The surface that this antibody Fv covered was mostly β-strand, with adjoining loops, and it mixed nonpolar side chains with charged ones. It belonged to a transcription factor zinc-finger domain-containing protein from the Nitrospinae/Tectomicrobia group, of which the sequence below may be a single domain. All structures and binding effects described here came from computation, not measurement.

Target: MTADERRLLCPTCGMMIPIPDGTRPGDMFECPNCAGIMLRLGEKNGEEVLLPVQMISCPSCGERIPIDEETPVGTAVRHDGVDYVLTKEFGAFALEAV

Starting design: VH: QVQLQESGPGLVKPSETLSLTCAVSGYSDLSDFVVGWIRQPPGKGLEWIGSIDYGGSTYYNPSLKSRVTISVDTSKNQFSLKLSSVTAADTAVYYCAGLNKGNRKKVNWGQGTLVTVSS VL: QSVLTQPPSVSAAPGQKVTISCSGSSSNVGSYFLSWYQQLPGTAPKRLIYDFDKRSSGIPDRFSGSKSGTSATLGITGLQTGDEADYYCGTDDDDYDYVFGGGTKLEIK

Predicted starting complex, target first:
């Protein structure tokens, strides 16, 4: 029996990286190979995948909000009682208050 | 008033690394700030190179990604661009442009700096 | 060539109006918000319009923007000789992250 180290492809660096024990669907962790890259354990086509995540600051309260890179622009985001629309500029997500 | 200023060598030899700095002044809280690097070859249009937020997340033009590194030094409010293995095709005016995600009505551009790649 | 297509040039007389088009696709203009930039001769660009139709700070209301399908349009009314410049559209893209159009030279005759 080989050790049960679960590995998945990091979409940023292209390496098969170990998934921390106890990681549940929707949990995030930093890629151990590419510093500063946040990943979410997700699912595509019935298979587990790692999805890149941007961390952006809430304009009203300053908390960091995780936004999956695949999230469509125009998506409604509600945080701390304020309604936002997800936008982008220069590749970076931002929140526009409604 | 937020101001951006590019600096770096105006002449770079082929195959070497182009290195530029964008200094941001006139503001005390850059936590929502994003800096984009844009270049413009003489007589031609604008090309986005990449961007970085103040937290260090980077976004790169895929056509340049293998040669580009963008970074931030938050202690100095300075953003850096490095472009490796340059050729004459990399001769351009290089701009940095900054936007505040919390006040999206304003985008500030630096004056630009010409970098010539020549022997 | 450019992912976003703009006419190479347009011209009009002072006081008239002009529109500048930016044609994209579902992977950019159809999916993301778009900005318009003005570049006066010898200067850095400045952003006129963001999110298709919102004016940046200090931009007069004779500059306007709109979207139809996968195309965007910059409108300029009350043309002044100081409006003579190159104009670029820019937006995010599924494949290239951020792209500019090829630019449009506005001549005031």
């Amino acid at each position: 029996m080989t050790a049960d180290e679960r590995r998945l492809l990091c979409p940023t660096c292209g390496m098969m990286i170990p998934i921390p024990d106890g990681t549940r669907p929707g949990d995030m962790f930093e890629c151990p190979n590419c510093a500063g890259i946040m990943l979410r354990l997700g699912e595509k086509n019935g298979e587990e995948v790692l999805l890149p995540v941007q961390m952006i600051s809430c304009p009203s309260c300053g908390e960091r909000i995780p936004i999956d890179e695949e999230t469509p622009v125009g998506t409604a985001v509600r945080h701390d009682g304020v309604d936002y629309v997800l936008t982008k500029e220069f590749g970076a997500f931002a929140l526009e208050a409604v | 008033q937020v101001q951006l200023q590019e600096s770096g060598p105006g002449l770079v030899k082929p195959s070497e690394t182009l290195s530029l700095t964008c200094a941001v002044s006139g503001y005390s809280d850059l936590s929502d700030f994003v800096v984009g690097w844009i270049r413009q070859p003489p007589g031609k249009g604008l090309e986005w190179i990449g961007s970085i937020d103040y937290g260090g997340s980077t976004y790169y033009n895929p056509s340049l990604k293998s040669r580009v590194t963008i970074s931030v030094d938050t202690s100095k409010n300075q953003f850096s661009l490095k472009l490796s293995s340059v050729t004459a095709a990399d001769t351009a005016v290089y701009y940095c442009a900054g936007l505040n995600k919390g006040n999206r009505k304003k985008v500030n551009w630096g004056q630009g700096t010409l970098v010539t790649v020549s022997s | 060539q450019s992912v976003l297509t703009q006419p190479p040039s347009v011209s009009a007389a002072p006081g008239q109006k002009v529109t500048i088009s930016c044609s994209g696709s579902s992977s950019n203009v159809g999916s993301y918000f778009l900005s318009w930039y003005q570049q006066l001769p010898g200067t850095a660009p400045k952003r006129l319009i963001y999110d298709f139709d919102k004016r940046s700070s200090g931009i007069p209301d004779r500059f306007s923007g709109s979207k139809s399908g996968t195309s965007a349009t910059l409108g300029i009314t009350g043309l002044q000789t100081g409006d003579e410049a190159d104009y670029y559209c820019g937006t995010d893209d599924d494949d290239y992250d951020y792209v500019f159009g090829g630019g449009t030279k506005l001549e005031i005759k």

Binder residues carry H: for the heavy chain or L: for the light chain and are numbered sequentially along each, not by an antibody scheme. Target residues have no prefix. Each round applied its swaps to the running best, initially the starting design.

## Round 1: Light-chain loops

The swaps were L:Tyr32Asp/L:Phe33Ser/L:Asp92Phe. L:Tyr32 had rested against Val73 and Lys88, and L:Phe33 against Val73 and Thr87, while L:Asp92 had met Lys88 and hydrogen-bonded to the Gly91 backbone. The prediction was that these swaps, if made, would compromise binding, and they were dropped.

The variant had no reliable pose. Removing aromatic cover from Val73 and losing a hydrogen-bond acceptor beside Gly91 could each have contributed.

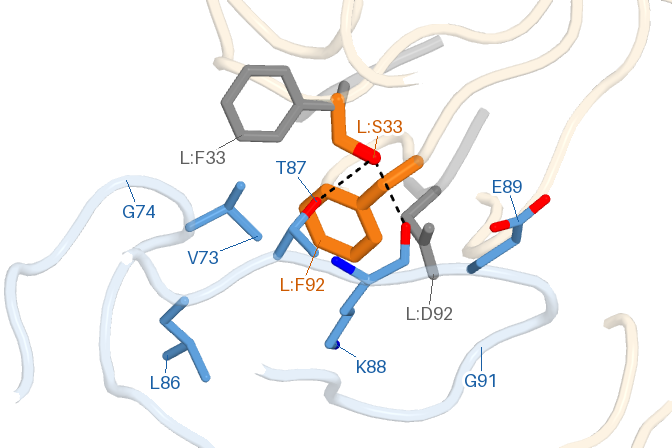
L:Phe33Ser/L:Asp92Phe near Val73, Thr87, Lys88 and Gly91, with old side chains in gray, new ones in orange and target residues in blue. Here and below, any dashes link polar atoms that lie close in one sampled model; some don't hold up in repeat predictions, and the text doesn't count them.

## Round 2: Around Phe90 and Gly91

In H:Gly36Lys/H:Tyr59Arg/L:Asp92Tyr, the glycine had only grazed Phe90. H:Tyr59 had hydrogen-bonded to Gln54 and lain over Gly91 and Ala92, and L:Asp92 had contacted Lys88 and Gly91. The combination was computed to be unfavorable for binding and was not kept.

No dependable placement emerged. Long, positive side chains may have suited this largely nonpolar patch poorly, and tyrosine was probably an awkward substitute for a compact carboxylate.

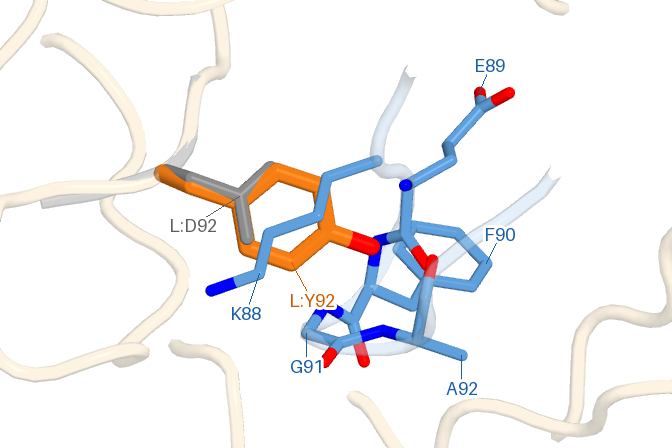
L:Asp92Tyr, laid onto the earlier design's pose, beside target residues Lys88 to Ala92.

## Round 3: The first and second heavy-chain loops

H:Asp32Tyr/H:Gly36Leu/H:Tyr59Gly altered marginal contacts with Ser57 and Phe90, respectively, and the ring that had covered Gly91 and Ala92. On evaluation, this binder was predicted to bind more weakly than the running best, which stayed in place.

Its contacts could not be assigned with confidence. Glycine offers nothing in place of an aromatic face, so lost packing was a plausible cause, as was crowding from the enlarged residues.

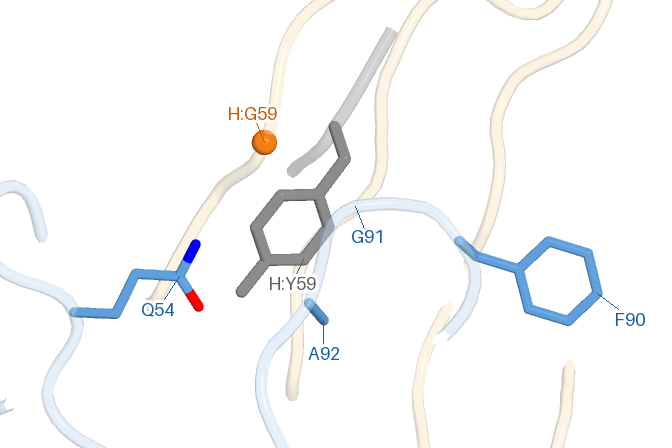
H:Tyr59Gly with target residues Gln54, Phe90, Gly91 and Ala92.

## Round 4: Small polar side chains

Next came H:Asp32Gln/H:Ser51Met. The aspartate had brushed Ser57, whereas the serine had sat against Phe90 and hydrogen-bonded to its backbone. The pair left the modelled hold on the target looser than that of the running best and was discarded.

The bound arrangement was uncertain. Methionine lacks serine's hydroxyl and needs more room, which made it the likelier culprit, though it was not tested alone.

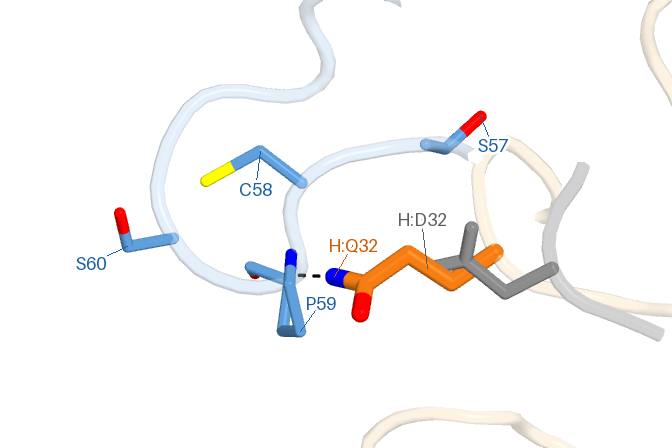
H:Asp32Gln beside target residues Ser57, Cys58, Pro59 and Ser60.

## Round 5: The light-chain rim

L:Ser31Ala/L:Tyr50Trp/L:Asp51Glu changed the edge of the site. L:Ser31 had scarcely reached Val73, L:Tyr50 had skimmed Glu96, and L:Asp51 had placed its negative charge near that same glutamate. By prediction, the swaps probably left the binder holding the target about as tightly, and they were not adopted.

None of the new side chains made a lasting target contact. These peripheral positions apparently had some latitude, and any relief of repulsion from Glu96 brought no evident net gain.

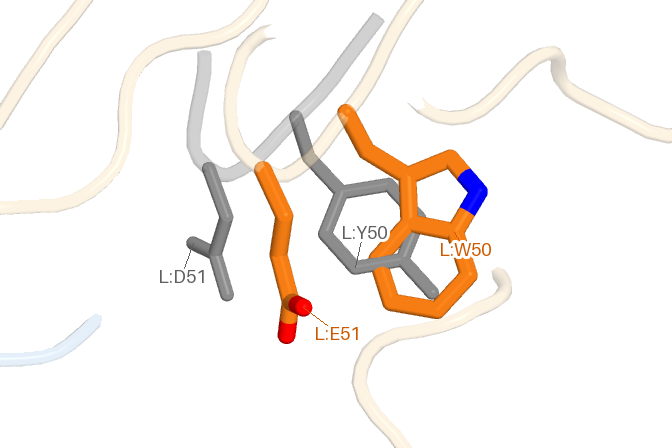
L:Asp51Glu/L:Tyr50Trp, with the old binder laid onto the new pose and no target residue near enough to draw.

## Round 6: Charged side chains in the third loops

H:Lys101Arg/L:Asp92Glu preserved both charges while extending their reach. The lysine had leaned on Ala94, and the aspartate had touched Lys88 and bonded to the Gly91 backbone. The bottom line was greatly improved predicted binding, and the variant became the running best.

H:Arg101 kept the Ala94 contact and added a hydrogen bond to the Phe93 backbone, despite approaching the like charge of Arg64. L:Glu92 retained the aspartate's contacts and also bonded to the Phe90 backbone. Elsewhere, H:Ile38 and L:Phe100 closed against Phe90, while H:Ala97 lost contact with it and L:Tyr32 with Lys88.

Guanidinium groups donate hydrogen bonds to backbone carbonyls, and carboxylates accept them from backbone NH groups. The extra length probably brought such partners within range, although the credit could not be divided between the swaps.

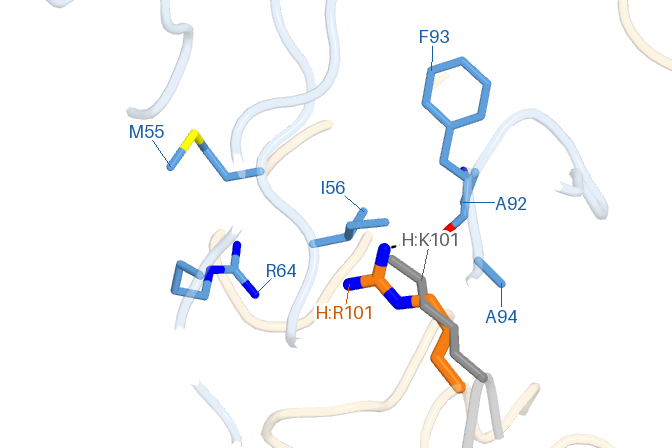
H:Lys101Arg among target residues Met55, Ile56, Arg64, Phe93 and Ala94.

## Round 7: Rings and an arginine

In H:Tyr59Phe/H:Arg104Asn/L:Phe33Ile, the tyrosine had contacted Gln54, Gly91 and Ala92. H:Arg104 had formed salt bridges with Glu89 and Glu96 and touched Ala94, and L:Phe33 had covered Val73, Val85 and Thr87. Were these swaps made, binding would be expected to suffer severely, so they were rejected.

No trustworthy pose was obtained. Short, neutral asparagine cannot form salt bridges, a likely cost, and isoleucine offers less flat surface than phenylalanine. The effect of removing the tyrosine hydroxyl could not be separated out.

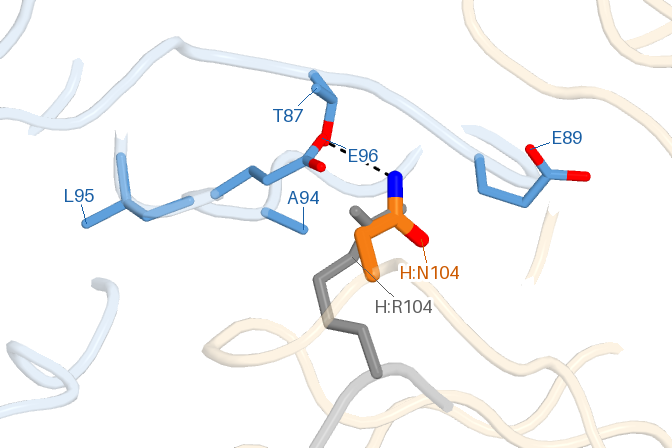
H:Arg104Asn with target residues Thr87, Glu89, Ala94 and Glu96.

## Round 8: Conservative exchanges

The swaps were H:Val34Ile/H:Arg101Lys/L:Phe33Met. The valine had touched Ala92, the arginine Ala94 and the Phe93 backbone, and the phenylalanine Val73, Val85 and Thr87. The set was modelled as strongly unfavorable for binding and was set aside.

H:Ile34 still met Ala92 and H:Lys101 still met Ala94, but the bond to Phe93 was gone and L:Met33 found no stable partner. H:Ile38 and L:Phe100 also parted from Phe90, and L:Asp51 lost a hydrogen bond to Thr87. Preserving charge or hydrophobicity seemed insufficient when the shape of the contacting groups changed.

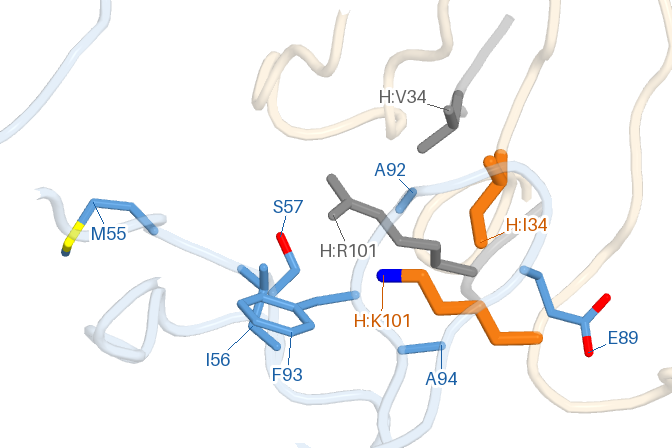
H:Arg101Lys/H:Val34Ile near target residues Ile56, Ala92, Phe93 and Ala94.

## Round 9: Side-chain size in the heavy chain

H:Val34Phe/H:Ser51Leu/H:Leu99Tyr enlarged each residue. H:Val34 had contacted Ala92, H:Ser51 had bonded to the Phe90 backbone, and H:Leu99 had pressed against Glu89 and Phe90. When evaluated, the variant was predicted to bind far more weakly than the running best and went no further.

It could not be placed reliably. As in round 4, the H:Ser51 hydroxyl gave way to a larger nonpolar group, a possible shared cause. Neither new ring could be judged individually.

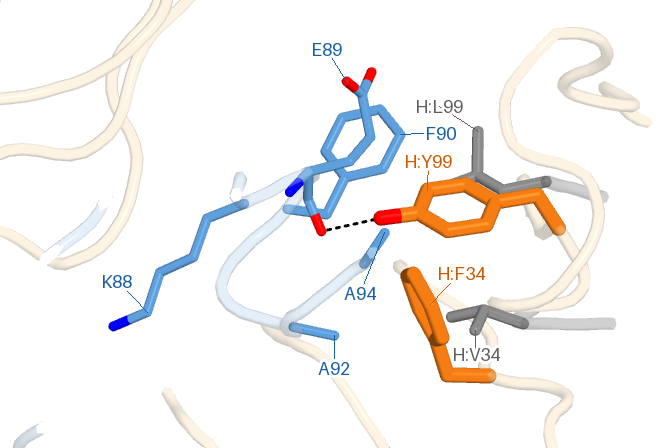
H:Leu99Tyr/H:Val34Phe with target residues Glu89, Phe90, Ala92 and Ala94.

## Round 10: Aromatic replacements

In H:Ser57Tyr/H:Tyr59Phe/L:Glu92Phe, the serine had made glancing contact with Gly36, and the tyrosine had engaged Gln54, Gly91 and Ala92. The glutamate had lain along Lys88 and bonded to the backbone of Phe90 and Gly91. The swaps left the computed hold much looser, and the running best stood.

The pose was unresolved. As in rounds 1 and 2, a ring in place of the L:92 carboxylate accompanied a loss, suggesting that the backbone there needed a well-placed acceptor.

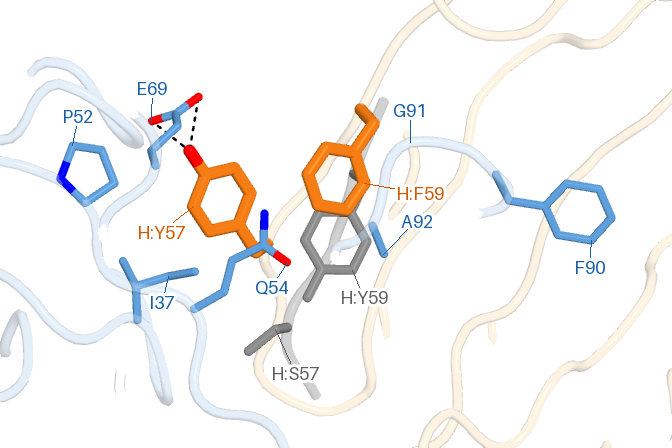
H:Tyr59Phe/H:Ser57Tyr near target residues Ile37, Gln54, Gly91 and Ala92.

## Round 11: Light-chain tyrosines

L:Tyr50Trp/L:Tyr98Lys replaced one tyrosine at the fringe of Glu96 and another lying against Phe90. In the prediction, the pair probably left the binder attached far less tightly, and it was abandoned.

No convincing complex resulted. Because L:Tyr50Trp had been tolerated among the swaps of round 5, suspicion fell on L:Tyr98Lys, which would have put a charge where Phe90 had an aromatic neighbor.

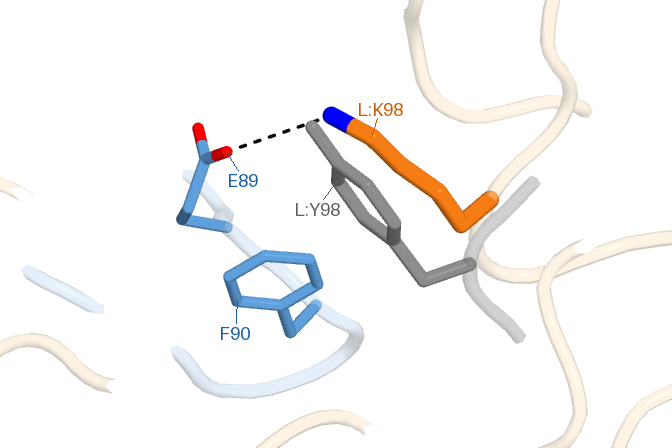
L:Tyr98Lys beside target residues Glu89 and Phe90.

## Round 12: Facing Glu89, Phe90 and Glu96

The next set was H:Arg104Phe/L:Tyr50Ile/L:Tyr98Trp. The arginine had paired with Glu89 and Glu96, L:Tyr50 had just reached Glu96, and L:Tyr98 had flanked Phe90. The net result was much poorer predicted binding, and nothing was carried forward.

New contacts remained uncertain. As in round 7, the glutamates lost a positive partner, which may explain the decline. Tryptophan might also have been too large beside Phe90.

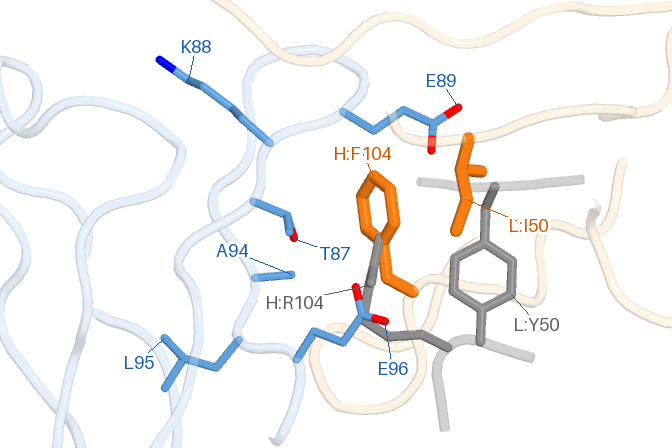
H:Arg104Phe/L:Tyr50Ile with target residues Thr87, Glu89, Ala94 and Glu96.

## Round 13: The second and third heavy-chain loops

In H:Tyr59Ile/H:Arg101Asp, the tyrosine had spanned Gln54, Gly91 and Ala92, and the arginine had engaged Phe93 and Ala94 while sitting near Arg64. If these swaps were made, the model indicated, binding would be badly compromised. The running best was retained.

The variant lacked a credible pose. Aspartate might seem a natural partner for Arg64, but it is short and cannot donate arginine's hydrogen bond to the backbone. Loss of the flat ring at H:59 may have added to the cost.

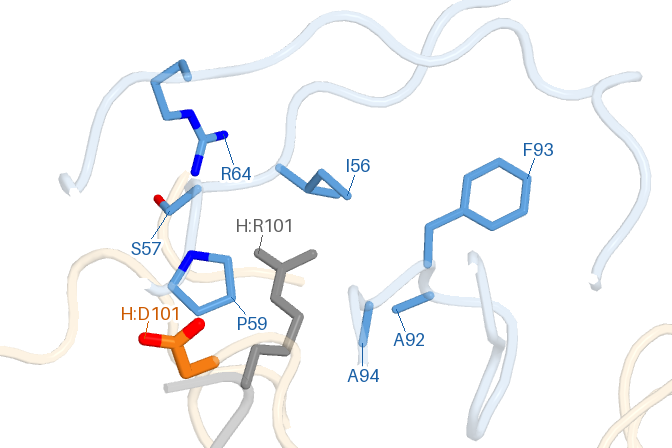
H:Arg101Asp, laid onto the earlier design's pose, near target residues Ile56, Arg64, Phe93 and Ala94.

## Round 14: The first and third heavy-chain loops

The swaps were H:Asp32Asn/H:Leu99Val/H:Gly102Val. In the running best, the aspartate had hydrogen-bonded to Ser57, the leucine had touched Glu89 and Phe90, and the glycine had no consistent target contact. The set was predicted to be favorable for binding and gave the new running best.

H:Asn32 nestled against Ser57 and bonded to its backbone, and H:Val102 reached Pro59 and Leu95. H:Val99 kept only Glu89, and L:Phe100 also lost Phe90. Meanwhile H:Arg101 gained a hydrogen bond to the Met55 backbone and a main-chain pairing with Leu95. Replacing flexible glycine with branched valine may have steadied the loop while adding nonpolar contact, although no swap was isolated.

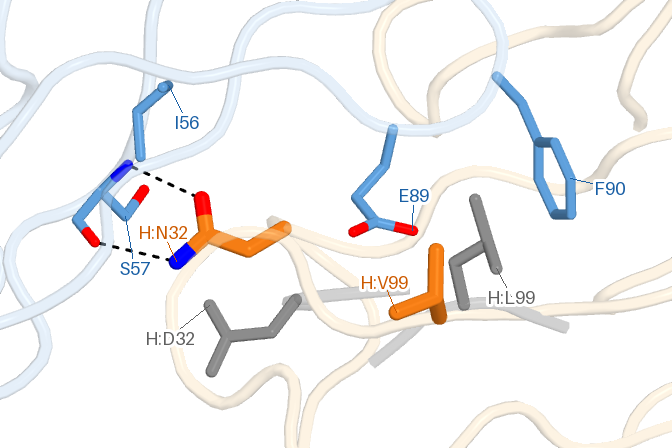
H:Leu99Val/H:Asp32Asn with target residues Ile56, Ser57, Glu89 and Phe90.

## Round 15: Heavy-chain rings

In H:Tyr59Phe/H:Val99Tyr/H:Val107His, the tyrosine had bonded to Gln54 and covered Gly91 and Ala92. H:Val99 had touched Glu89, and H:Val107 had hardly reached Phe90. Once evaluated, this binder was predicted to bind more strongly than the running best, and replaced it.

H:Tyr99 and H:His107 both settled against Phe90, the former hydrogen-bonding to the backbone of Glu89 and the latter to its side chain. H:Phe59 lay against Gln54, Gly91 and Ala92 without the old hydrogen bond. H:Arg101 gained Ile56 but lost its Met55 bond, H:Val102 left Leu95, and H:Arg104 traded packing against Glu89 for Ala94 while keeping its salt bridges.

Rings bearing polar groups plausibly suited adjacent acidic and aromatic target residues. H:Phe59 and H:Tyr99 had both appeared in rejected sets, so those losses may have owed more to the accompanying swaps.

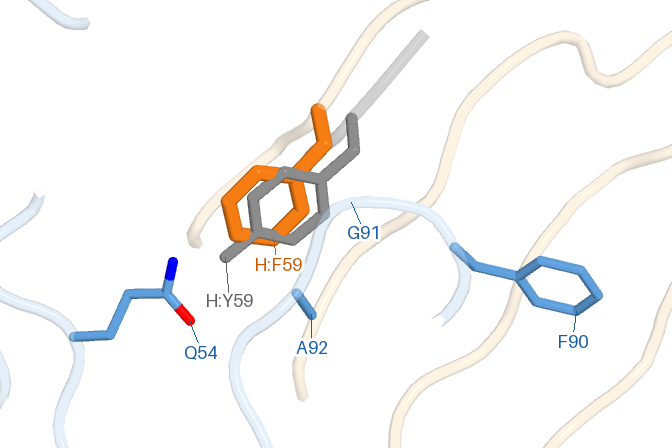
H:Tyr59Phe beside target residues Gln54, Phe90, Gly91 and Ala92.

## The resulting design

The best design overall came from round 15 and was predicted to bind far better than the start. It combined rounds 6, 14 and 15, for a net change of H:Asp32Asn/H:Tyr59Phe/H:Leu99Tyr/H:Lys101Arg/H:Gly102Val/H:Val107His/L:Asp92Glu.

Final design: VH: QVQLQESGPGLVKPSETLSLTCAVSGYSDLSNFVVGWIRQPPGKGLEWIGSIDYGGSTFYNPSLKSRVTISVDTSKNQFSLKLSSVTAADTAVYYCAGYNRVNRKKHNWGQGTLVTVSS VL: QSVLTQPPSVSAAPGQKVTISCSGSSSNVGSYFLSWYQQLPGTAPKRLIYDFDKRSSGIPDRFSGSKSGTSATLGITGLQTGDEADYYCGTEDDDYDYVFGGGTKLEIK

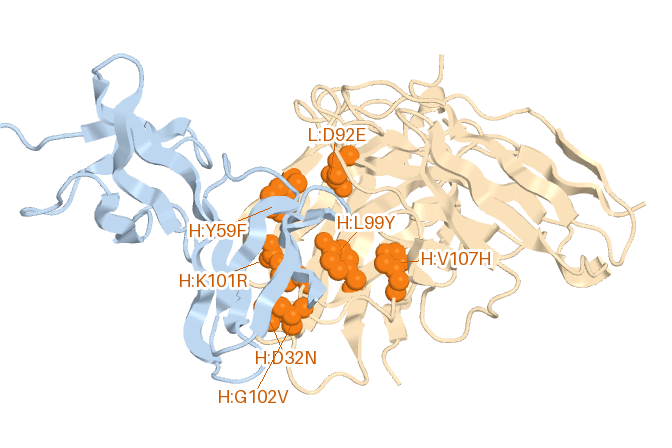
The whole final complex, with the target in pale blue, the binder in pale orange and side chains that differ from the start as orange spheres.

## What the target wanted

The predictions favored a binder that enclosed Phe90 and hydrogen-bonded to the backbone around it. H:Ile38, H:Trp48, H:Ala97, H:Tyr99, H:His107 and L:Tyr98 surrounded that residue, while a small hydroxyl at H:51 and a carboxylate at L:92, glutamate in the best designs, engaged the main chain. Polar rings at H:99 and H:107 also served Glu89.

Beyond this center, the predictions favored arginine at H:101 for the Phe93 backbone and at H:104 for Glu89 and Glu96. They also favored aromatic faces at H:59, over Gly91 and Ala92, and at L:33, over Val73, Val85 and Thr87. Asparagine at H:32 and valine at H:102 covered Ser57 and Pro59.

Since swaps always came in groups, each preference remained an inference. The changes to avoid, on these predictions, were bulk at H:36 or H:51, a ring at L:92, a charge at L:98, loss of the ring at H:59 or L:33, and replacement of H:Arg101 or H:Arg104.